# Nanobody mutations against a Bacillaceae aspartyl protease family protein

Target sequence: MKNLIEEDGVLLTEMAMTNAGNELNLQRVLVNTGVKNTVISSDAALKLGLITDEVDTDNKEVEFIKIGNITIHDFEVGIFSIDELQGYDGILGIDFLKKVGAVINLGSLTLYKANVK

Starting nanobody (VHH): QVQLQESGGGLVQAGGSLRLSCAASGTDSSNDINGWYRQAPGKEREFVATILFFGLTNYADSVKGRFTISRDNAKNTVYLQMNSLKPEDTAVYYCAVIDLNGYVRRYWGQGTQVTVSS

Computed backbone of the complex, before any changes:
Amino acid sequence: MKNLIEEDGVLLTEMAMTNAGNELNLQRVLVNTGVKNTVISSDAALKLGLITDEVDTDNKEVEFIKIGNITIHDFEVGIFSIDELQGYDGILGIDFLKKVGAVINLGSLTLYKANVK
Amino acid sequence: QVQLQESGGGLVQAGGSLRLSCAASGTDSSNDINGWYRQAPGKEREFVATILFFGLTNYADSVKGRFTISRDNAKNTVYLQMNSLKPEDTAVYYCAVIDLNGYVRRYWGQGTQVTVSS
């Protein structure tokens, strides 16, 4: 279970990522069910070894992602500059949320994987 | 195919105002990130402004307080209102769409010239 932060009418989460022996905890990831594809900042992608320079705009596969009790391996993300992402470290889209069976509880401001089936 | 067409550029005196428009076709960009960039002669293209869905905006420090990005979702059009223009604002201005909902990439317009005379 992960506590969400509400800021200026949007929901934010932390997101821990591991790739190529690098670990990074993204602090301000926008949670948005109206966006299909998950993306992260080019700064985060550089630190994770997903890209070697900021001109590489191909989608990249991240080895491991963790948000509270939610985990996923080998997940594809898009990469854009921090300025383009409004200073957010990323946007968590429906592709991630649906694949992991995420629950967003707006009453408690929590994000977690449901214990179903 | 996504196509972006800028308009509203031209010649203006320092201290003046212009409003740029960017009409998008081939996509509904209302759930994407929309932006403006500029490139002066001999310089690299630089970020000017972005607008996220829900109307959240970000600006380069050099234009904060003078420029305003906005979006008309019904017209699939993004605007850049440029006030208090300075000679250093002279550049070709490009709009961009960062498509988060289809093929995850940037699309660019062809650019519009803005010239600010002293």
């Amino acid at each position: 279970m992960k506590n969400l932060i509400e800021e200026d009418g949007v929901l934010l989460t932390e997101m821990a990522m591991t790739n190529a022996g690098n670990e990074l905890n993204l602090q301000r990831v926008l949670v948005n069910t109206g966006v299909k594809n998950t993306v992260i900042s080019s700064d985060a992608a550089l630190k994770l070894g997903l890209i070697t320079d900021e001109v590489d705009t191909d989608n990249k596969e991240v080895e491991f992602i963790k948000i509270g009790n939610i985990t996923i391996h080998d997940f594809e993300v898009g990469i854009f500059s921090i300025d383009e992402l409004q200073g957010y470290d990323g946007i968590l889209g429906i592709d991630f949320l649906k694949k992991v069976g995420a629950v967003i509880n707006l009453g408690s401001l929590t994000l977690y994987k449901a214990n179903v089936k | 195919q996504v196509q972006l067409q800028e308009s509203g550029g031209g010649l203006v005196q320092a201290g003046g105002s212009l409003r740029l428009s960017c009409a998008a076709s081939g996509t509904d960009s209302s759930n994407d990130i929309n932006g403006w960039y500029r490139q002066a002669p001999g310089k690299e293209r630089e970020f000017v402004a972005t607008i996220l869905f829900f109307g959240l905006t970000n600006y380069a420090d050099s234009v904060k307080g003078r420029f305003t990005i906005s979006r008309d979702n019904a017209k699939n059009t993004v605007y850049l209102q440029m006030n208090s223009l300075k000679p250093e604002d002279t550049a070709v201005y490009y709009c961009a769409v960062i498509d988060l909902n289809g093929y995850v990439r940037r699309y660019w317009g062809q650019g519009t010239q803005v010239t600010v005379s002293s």

The target was an aspartyl protease family protein from Bacillaceae, possibly a single domain of it. Numbering runs sequentially along each chain and follows no antibody scheme. All structures and binding outcomes here were predicted, with no experimental measurements behind them.

At the start, the nanobody's framework and CDR2 met the target's short Asp83–Leu85 helix and neighbouring Gln86. The aromatic residues of CDR2 reached target Val10, Leu30, Asn32 and Val35, while CDR3 ran from the target's Val35–Asn37 loop across Phe80 to Glu84.

## The CDR loops around target Phe80 and Val35

Step 1 made the CDR3 mutation Ile98Phe, and predicted binding was essentially unchanged. Both side chains lay against target Phe80 and Glu84, suggesting that either hydrophobic shape suited this spot. Nearby, binder Leu100 gained contact with target Phe80 and Ile91, while binder Val104 left target Asn37. The starting design remained the running best.

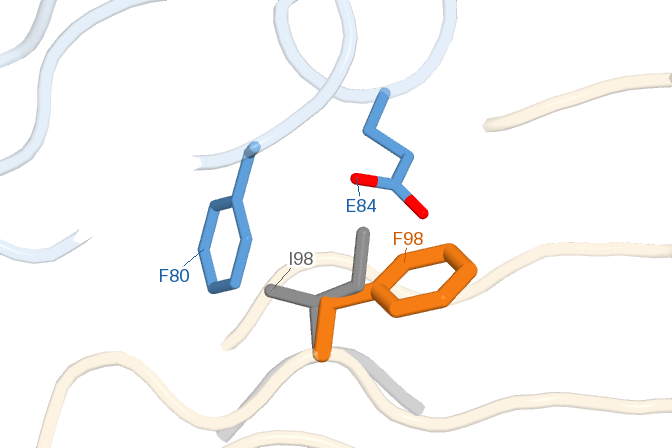
Ile98Phe beside target Phe80 and Glu84, with the old side chain gray, the new one orange and target residues blue. Dashes in these pictures mark polar contacts in a single prediction; some don't hold up in repeat predictions, and the text doesn't count them.

Step 2, Phe53His in CDR2, made the nanobody far less likely to bind, by the model. Phenylalanine had rested on target Leu30, Asn32 and Val35, whereas the histidine variant could not be placed reliably. A smaller, more polar ring probably suited this largely hydrophobic patch poorly.

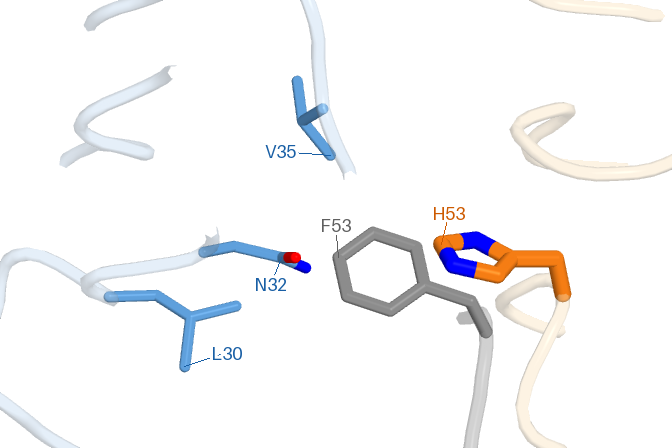
Phe53His with target Leu30, Asn32 and Val35.

Step 3 introduced Ile33Val in CDR1, and predicted affinity decreased. Isoleucine had touched target Glu84; valine, one carbon shorter, touched Phe80 instead. Binder Leu100 lost target Val39, and binder Asn101 lost its hydrogen bond to the target Lys36 backbone, so CDR3 may have settled less favourably.

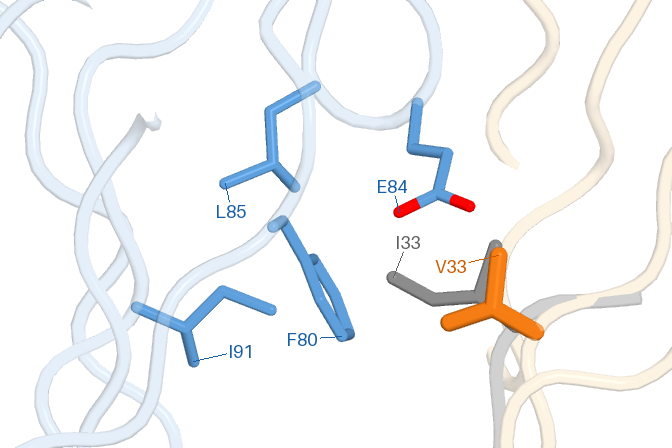
Ile33Val among target Phe80, Glu84, Leu85 and Ile91.

## CDR2 at target Gln86, CDR3 at target Asn37

With Asn58Ser in CDR2, the step 4 design was expected to be a stronger binder, and it became the running best. Asparagine had hydrogen-bonded to the target Asp83 backbone and, through its own backbone, to Gln86. Serine simply sat against Gln86, and binder Leu56 lost contact with target Tyr88. These losses did not explain the gain, though a smaller residue may have eased crowding.

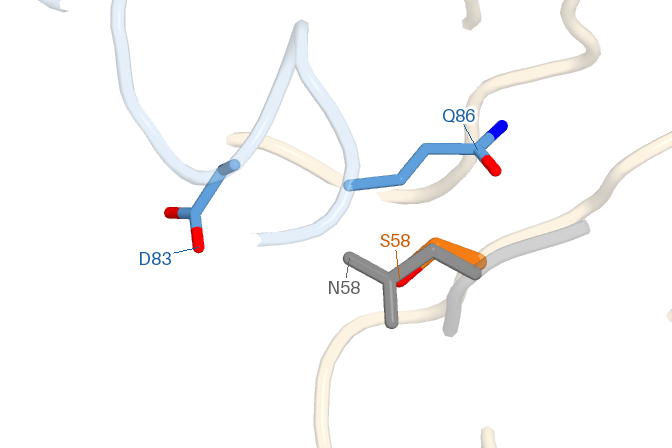
Asn58Ser next to target Asp83 and Gln86.

Step 5 paired Ser58Gln with the CDR3 mutation Val104Gln, and predicted binding was much weaker. Gln58 reached target Leu85 and hydrogen-bonded to the Gln86 backbone. Val104 had covered target Asn37 and Phe80, but its polar replacement found no lasting partner. Either the lost cover or the added bulk at binder position 58 could have been responsible.

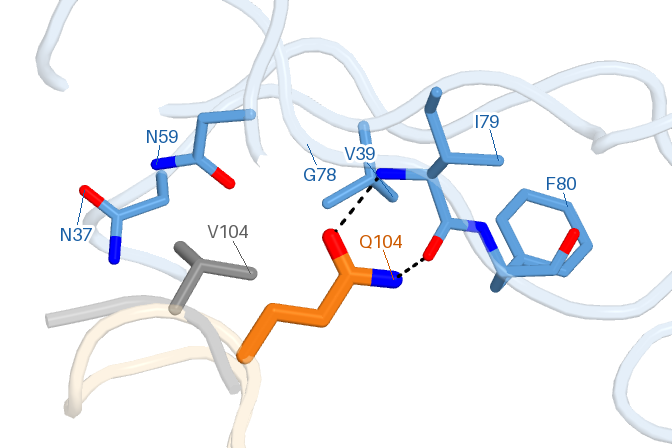
Val104Gln near target Asn37, Val39, Asn59 and Phe80.

Step 6 tried Thr57Ser in CDR2, which lowered predicted affinity. Both residues only grazed target Gln86, so the direct contacts offered no explanation. Elsewhere, binder Leu52 and Leu56 gained target Tyr88 while binder Phe53 lost target Leu30. Threonine's branched side chain may have helped hold CDR2 in shape.

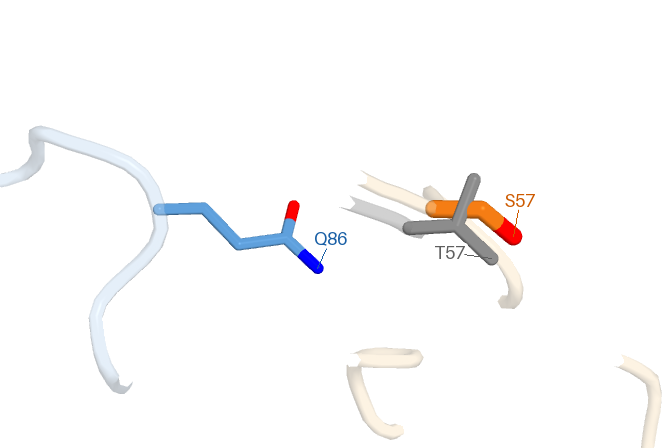
Thr57Ser alongside target Gln86.

Step 7 combined Thr50Ser in CDR2 with Gly102Tyr in CDR3, giving a design expected to be a weaker binder. Ser50 kept the hydrogen bonds to target Gln86 but, lacking threonine's methyl group, no longer leaned on Glu84. Tyr102 lost glycine's backbone hydrogen bond to target Asn37, and framework Tyr37 lost its hold on target Glu84. The cost could not be assigned to either mutation alone.

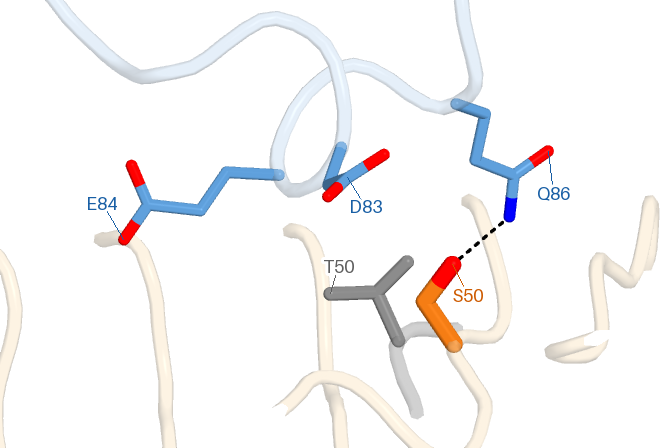
Thr50Ser with target Asp83, Glu84 and Gln86.

In step 8, Ser58Met came with Tyr103His in CDR3, and predicted affinity fell sharply. Methionine added contact with target Leu85, but binder Thr50 lost its hydrogen bonds to target Gln86 and framework Phe47 left target Asp83. Binder residue 103 only brushed target Asn59 in either form. As in step 5, a long side chain at position 58 was a plausible but unisolated cause.

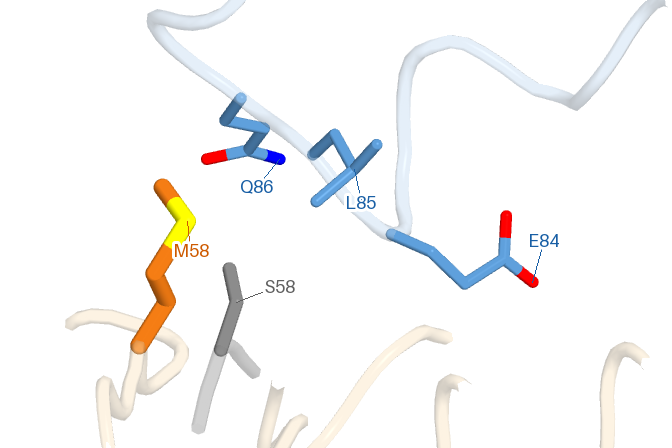
Ser58Met beside target Glu84, Leu85 and Gln86.

Leu100Ile in CDR3, step 9, left the design less likely to bind, by the model. Isoleucine kept contact with target Val35 and Val39 and the backbone pairing with Asn37, but a further hydrogen bond to Asn37 disappeared. Binder Thr50 also traded its bonds to target Gln86 for the Glu84 backbone. Branching closer to the main chain may have disturbed the loop's fit.

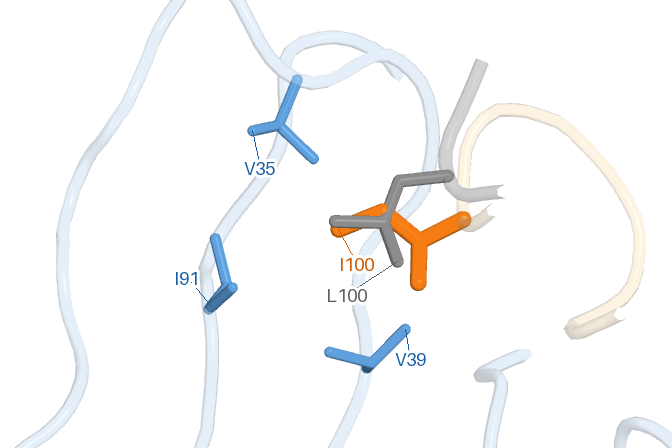
Leu100Ile among target Val35, Val39 and Ile91.

Step 10 joined Leu56Ser in CDR2 to Ile98Phe, and predicted binding was stronger. Ser56 retained the backbone hydrogen bond to target Gln86 and added a bond through its hydroxyl, which leucine could not offer. Phe98 lay on target Phe80 and Glu84 as isoleucine had. The neutral result of step 1 pointed toward Ser56, but that mutation was never tried alone and the background had changed. Both mutations joined Asn58Ser in the running best.

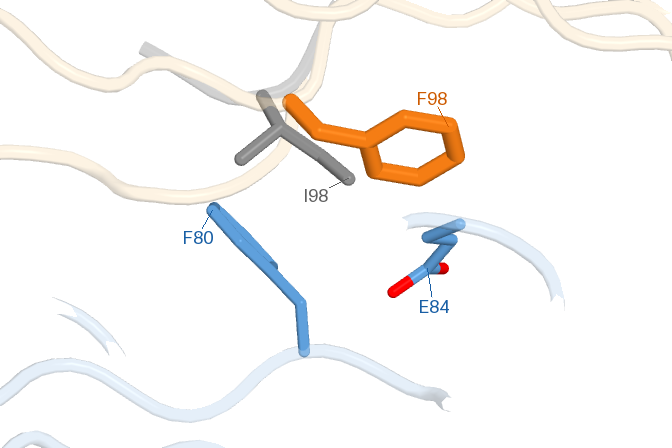
Ile98Phe with target Phe80 and Glu84.

Step 11 made Leu52Met in CDR2, and predicted affinity increased. Methionine preserved leucine's contacts with target Gln86 and Tyr88 and also reached Leu85. Its longer, flexible chain probably fitted better against the hydrophobic end of the helix. Met52 was carried forward in the running best.

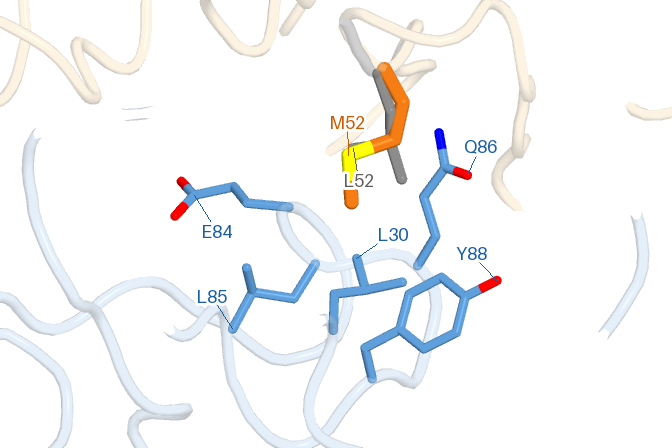
Leu52Met amid target Leu30, Glu84, Leu85, Gln86 and Tyr88.

## CDR3 near target Asn59

The step 12 design, carrying Arg105Leu in CDR3, was expected to be a much weaker binder. In the running best, Arg105 stretched along target Asn37 and Phe80 and hydrogen-bonded to Asn59. Leucine kept the packing but gave up that bond and the positive charge, and binder Leu100 lost target Ile91. Hydrophobic contact alone seemed insufficient here.

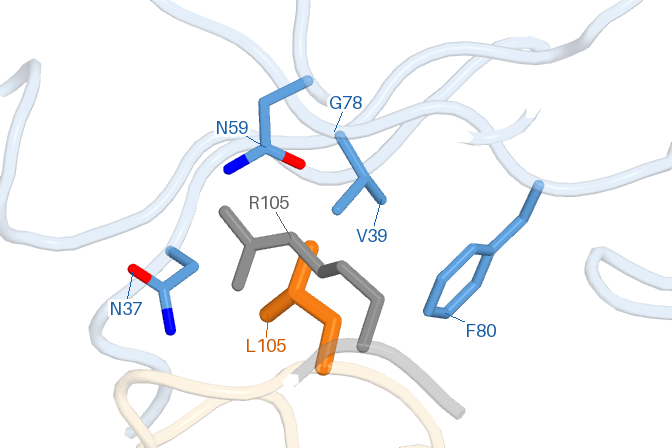
Arg105Leu near target Asn37, Val39, Asn59 and Phe80.

Step 13 tried Arg105Thr, and predicted binding was weaker than for the running best. The short threonine made only glancing contact with target Phe80 and no bond to Asn59. Both replacements suggested that arginine's long reach and polar tip mattered, although the contacts did not explain why threonine cost less than leucine.

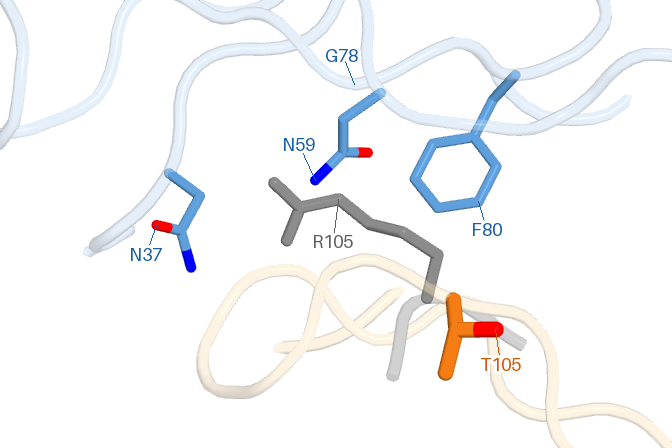
Arg105Thr with target Asn37, Asn59, Gly78 and Phe80.

## The target's Val35 loop and Glu84 helix

Step 14 combined Asn31Ile in CDR1 with Phe53Asp in CDR2, and predicted affinity dropped steeply. Asn31 had only skimmed target Val35, and isoleucine made no consistent contact. Asp53 lost the ring's contact with target Val35 and scarcely reached Asn32. A charge beside this hydrophobic patch was the likelier problem, in line with step 2, though Ile31 could have contributed.

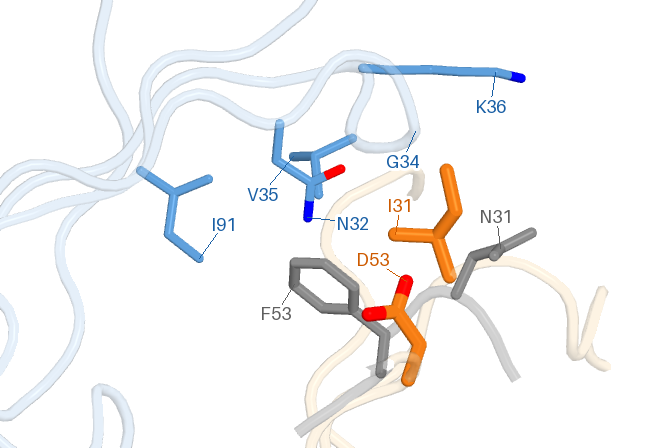
Phe53Asp and Asn31Ile by target Asn32, Gly34, Val35, Lys36 and Ile91.

Asn31Gln and Thr50Arg, together in step 15, made binding much less likely, by the model. Gln31 stayed at the fringe of target Gly34 and Val35. Arg50 bonded to the target Asp83 backbone and lay against Glu84, but gave up threonine's hydrogen bonds to Gln86. Framework Tyr37 and Phe47 also lost their respective links to target Glu84 and Asp83. Arginine may have been too bulky despite its complementary charge, though its effect was not isolated.

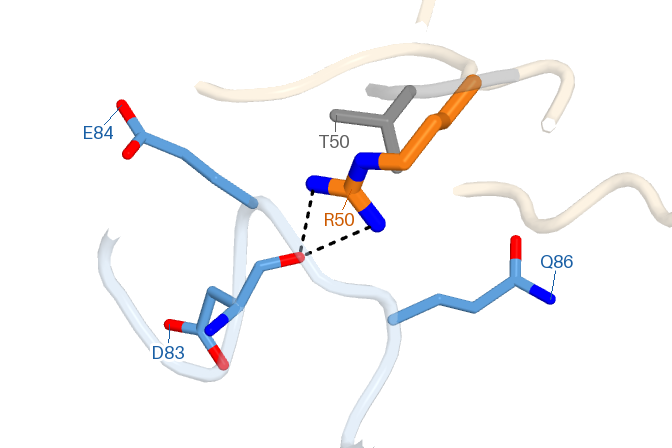
Thr50Arg beside target Asp83, Glu84 and Gln86.

Step 16 made Phe98Tyr in CDR3, and predicted binding was far weaker. The ring still met target Phe80 and Glu84, and its new hydroxyl hydrogen-bonded to Glu84. However, binder Leu100 lost target Val39 and Ile91, and binder Arg106 lost target Phe80. Accommodating the hydroxyl probably cost more in neighbouring packing than the bond returned.

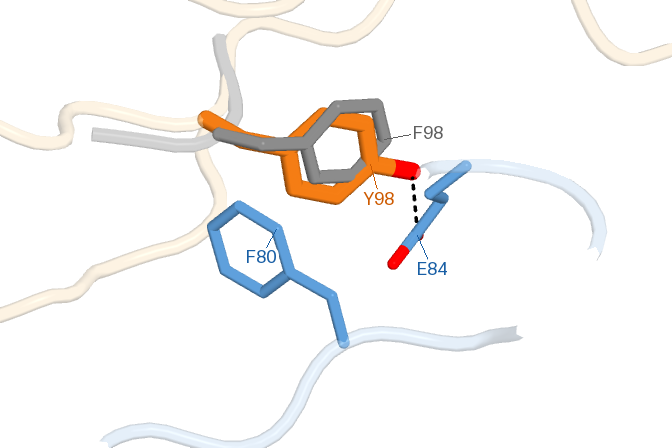
Phe98Tyr next to target Phe80 and Glu84.

## The whole interface

The overall best design came from step 11 and carried Leu52Met, Leu56Ser, Asn58Ser and Ile98Phe. It was expected to be a much stronger binder than the start, and its interface was modelled with confidence.

Final nanobody: QVQLQESGGGLVQAGGSLRLSCAASGTDSSNDINGWYRQAPGKEREFVATIMFFGSTSYADSVKGRFTISRDNAKNTVYLQMNSLKPEDTAVYYCAVFDLNGYVRRYWGQGTQVTVSS

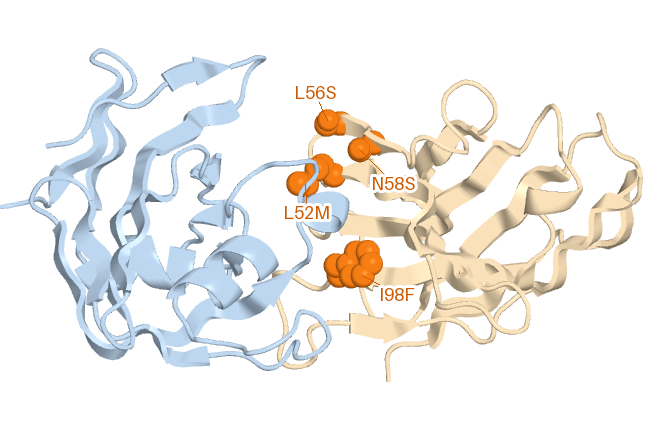
The final complex, with the target pale blue, the binder pale orange and side chains that differ from the start as orange spheres.

In CDR2, the predictions favoured small hydroxyl-bearing residues around target Gln86: Thr50 and Ser56 for hydrogen bonding, a compact Ser58, and threonine retained at position 57. They also favoured a flexible, hydrophobic Met52 against target Leu85 and Tyr88, and a nonpolar Phe53 ring over target Asn32 and Val35.

In CDR3, they favoured phenylalanine or isoleucine at position 98 against target Phe80, Leu100 among target Val35, Val39 and Ile91, and Arg105 reaching target Asn59. Binder Tyr37, Phe47, Phe54, Asn101 and Arg106 also carried the interface, the last through a salt bridge to target Glu84, but were never varied.

The predictions argued against polar replacements at binder position 53, tyrosine at 98, valine at 33, isoleucine at 100 and the loss of Arg105. Paired mutations suggested, less firmly, avoiding bulk at positions 50, 58 and 102. A new contact was generally not favoured when it displaced the hydrogen bonds to target Gln86 or the packing around binder Leu100.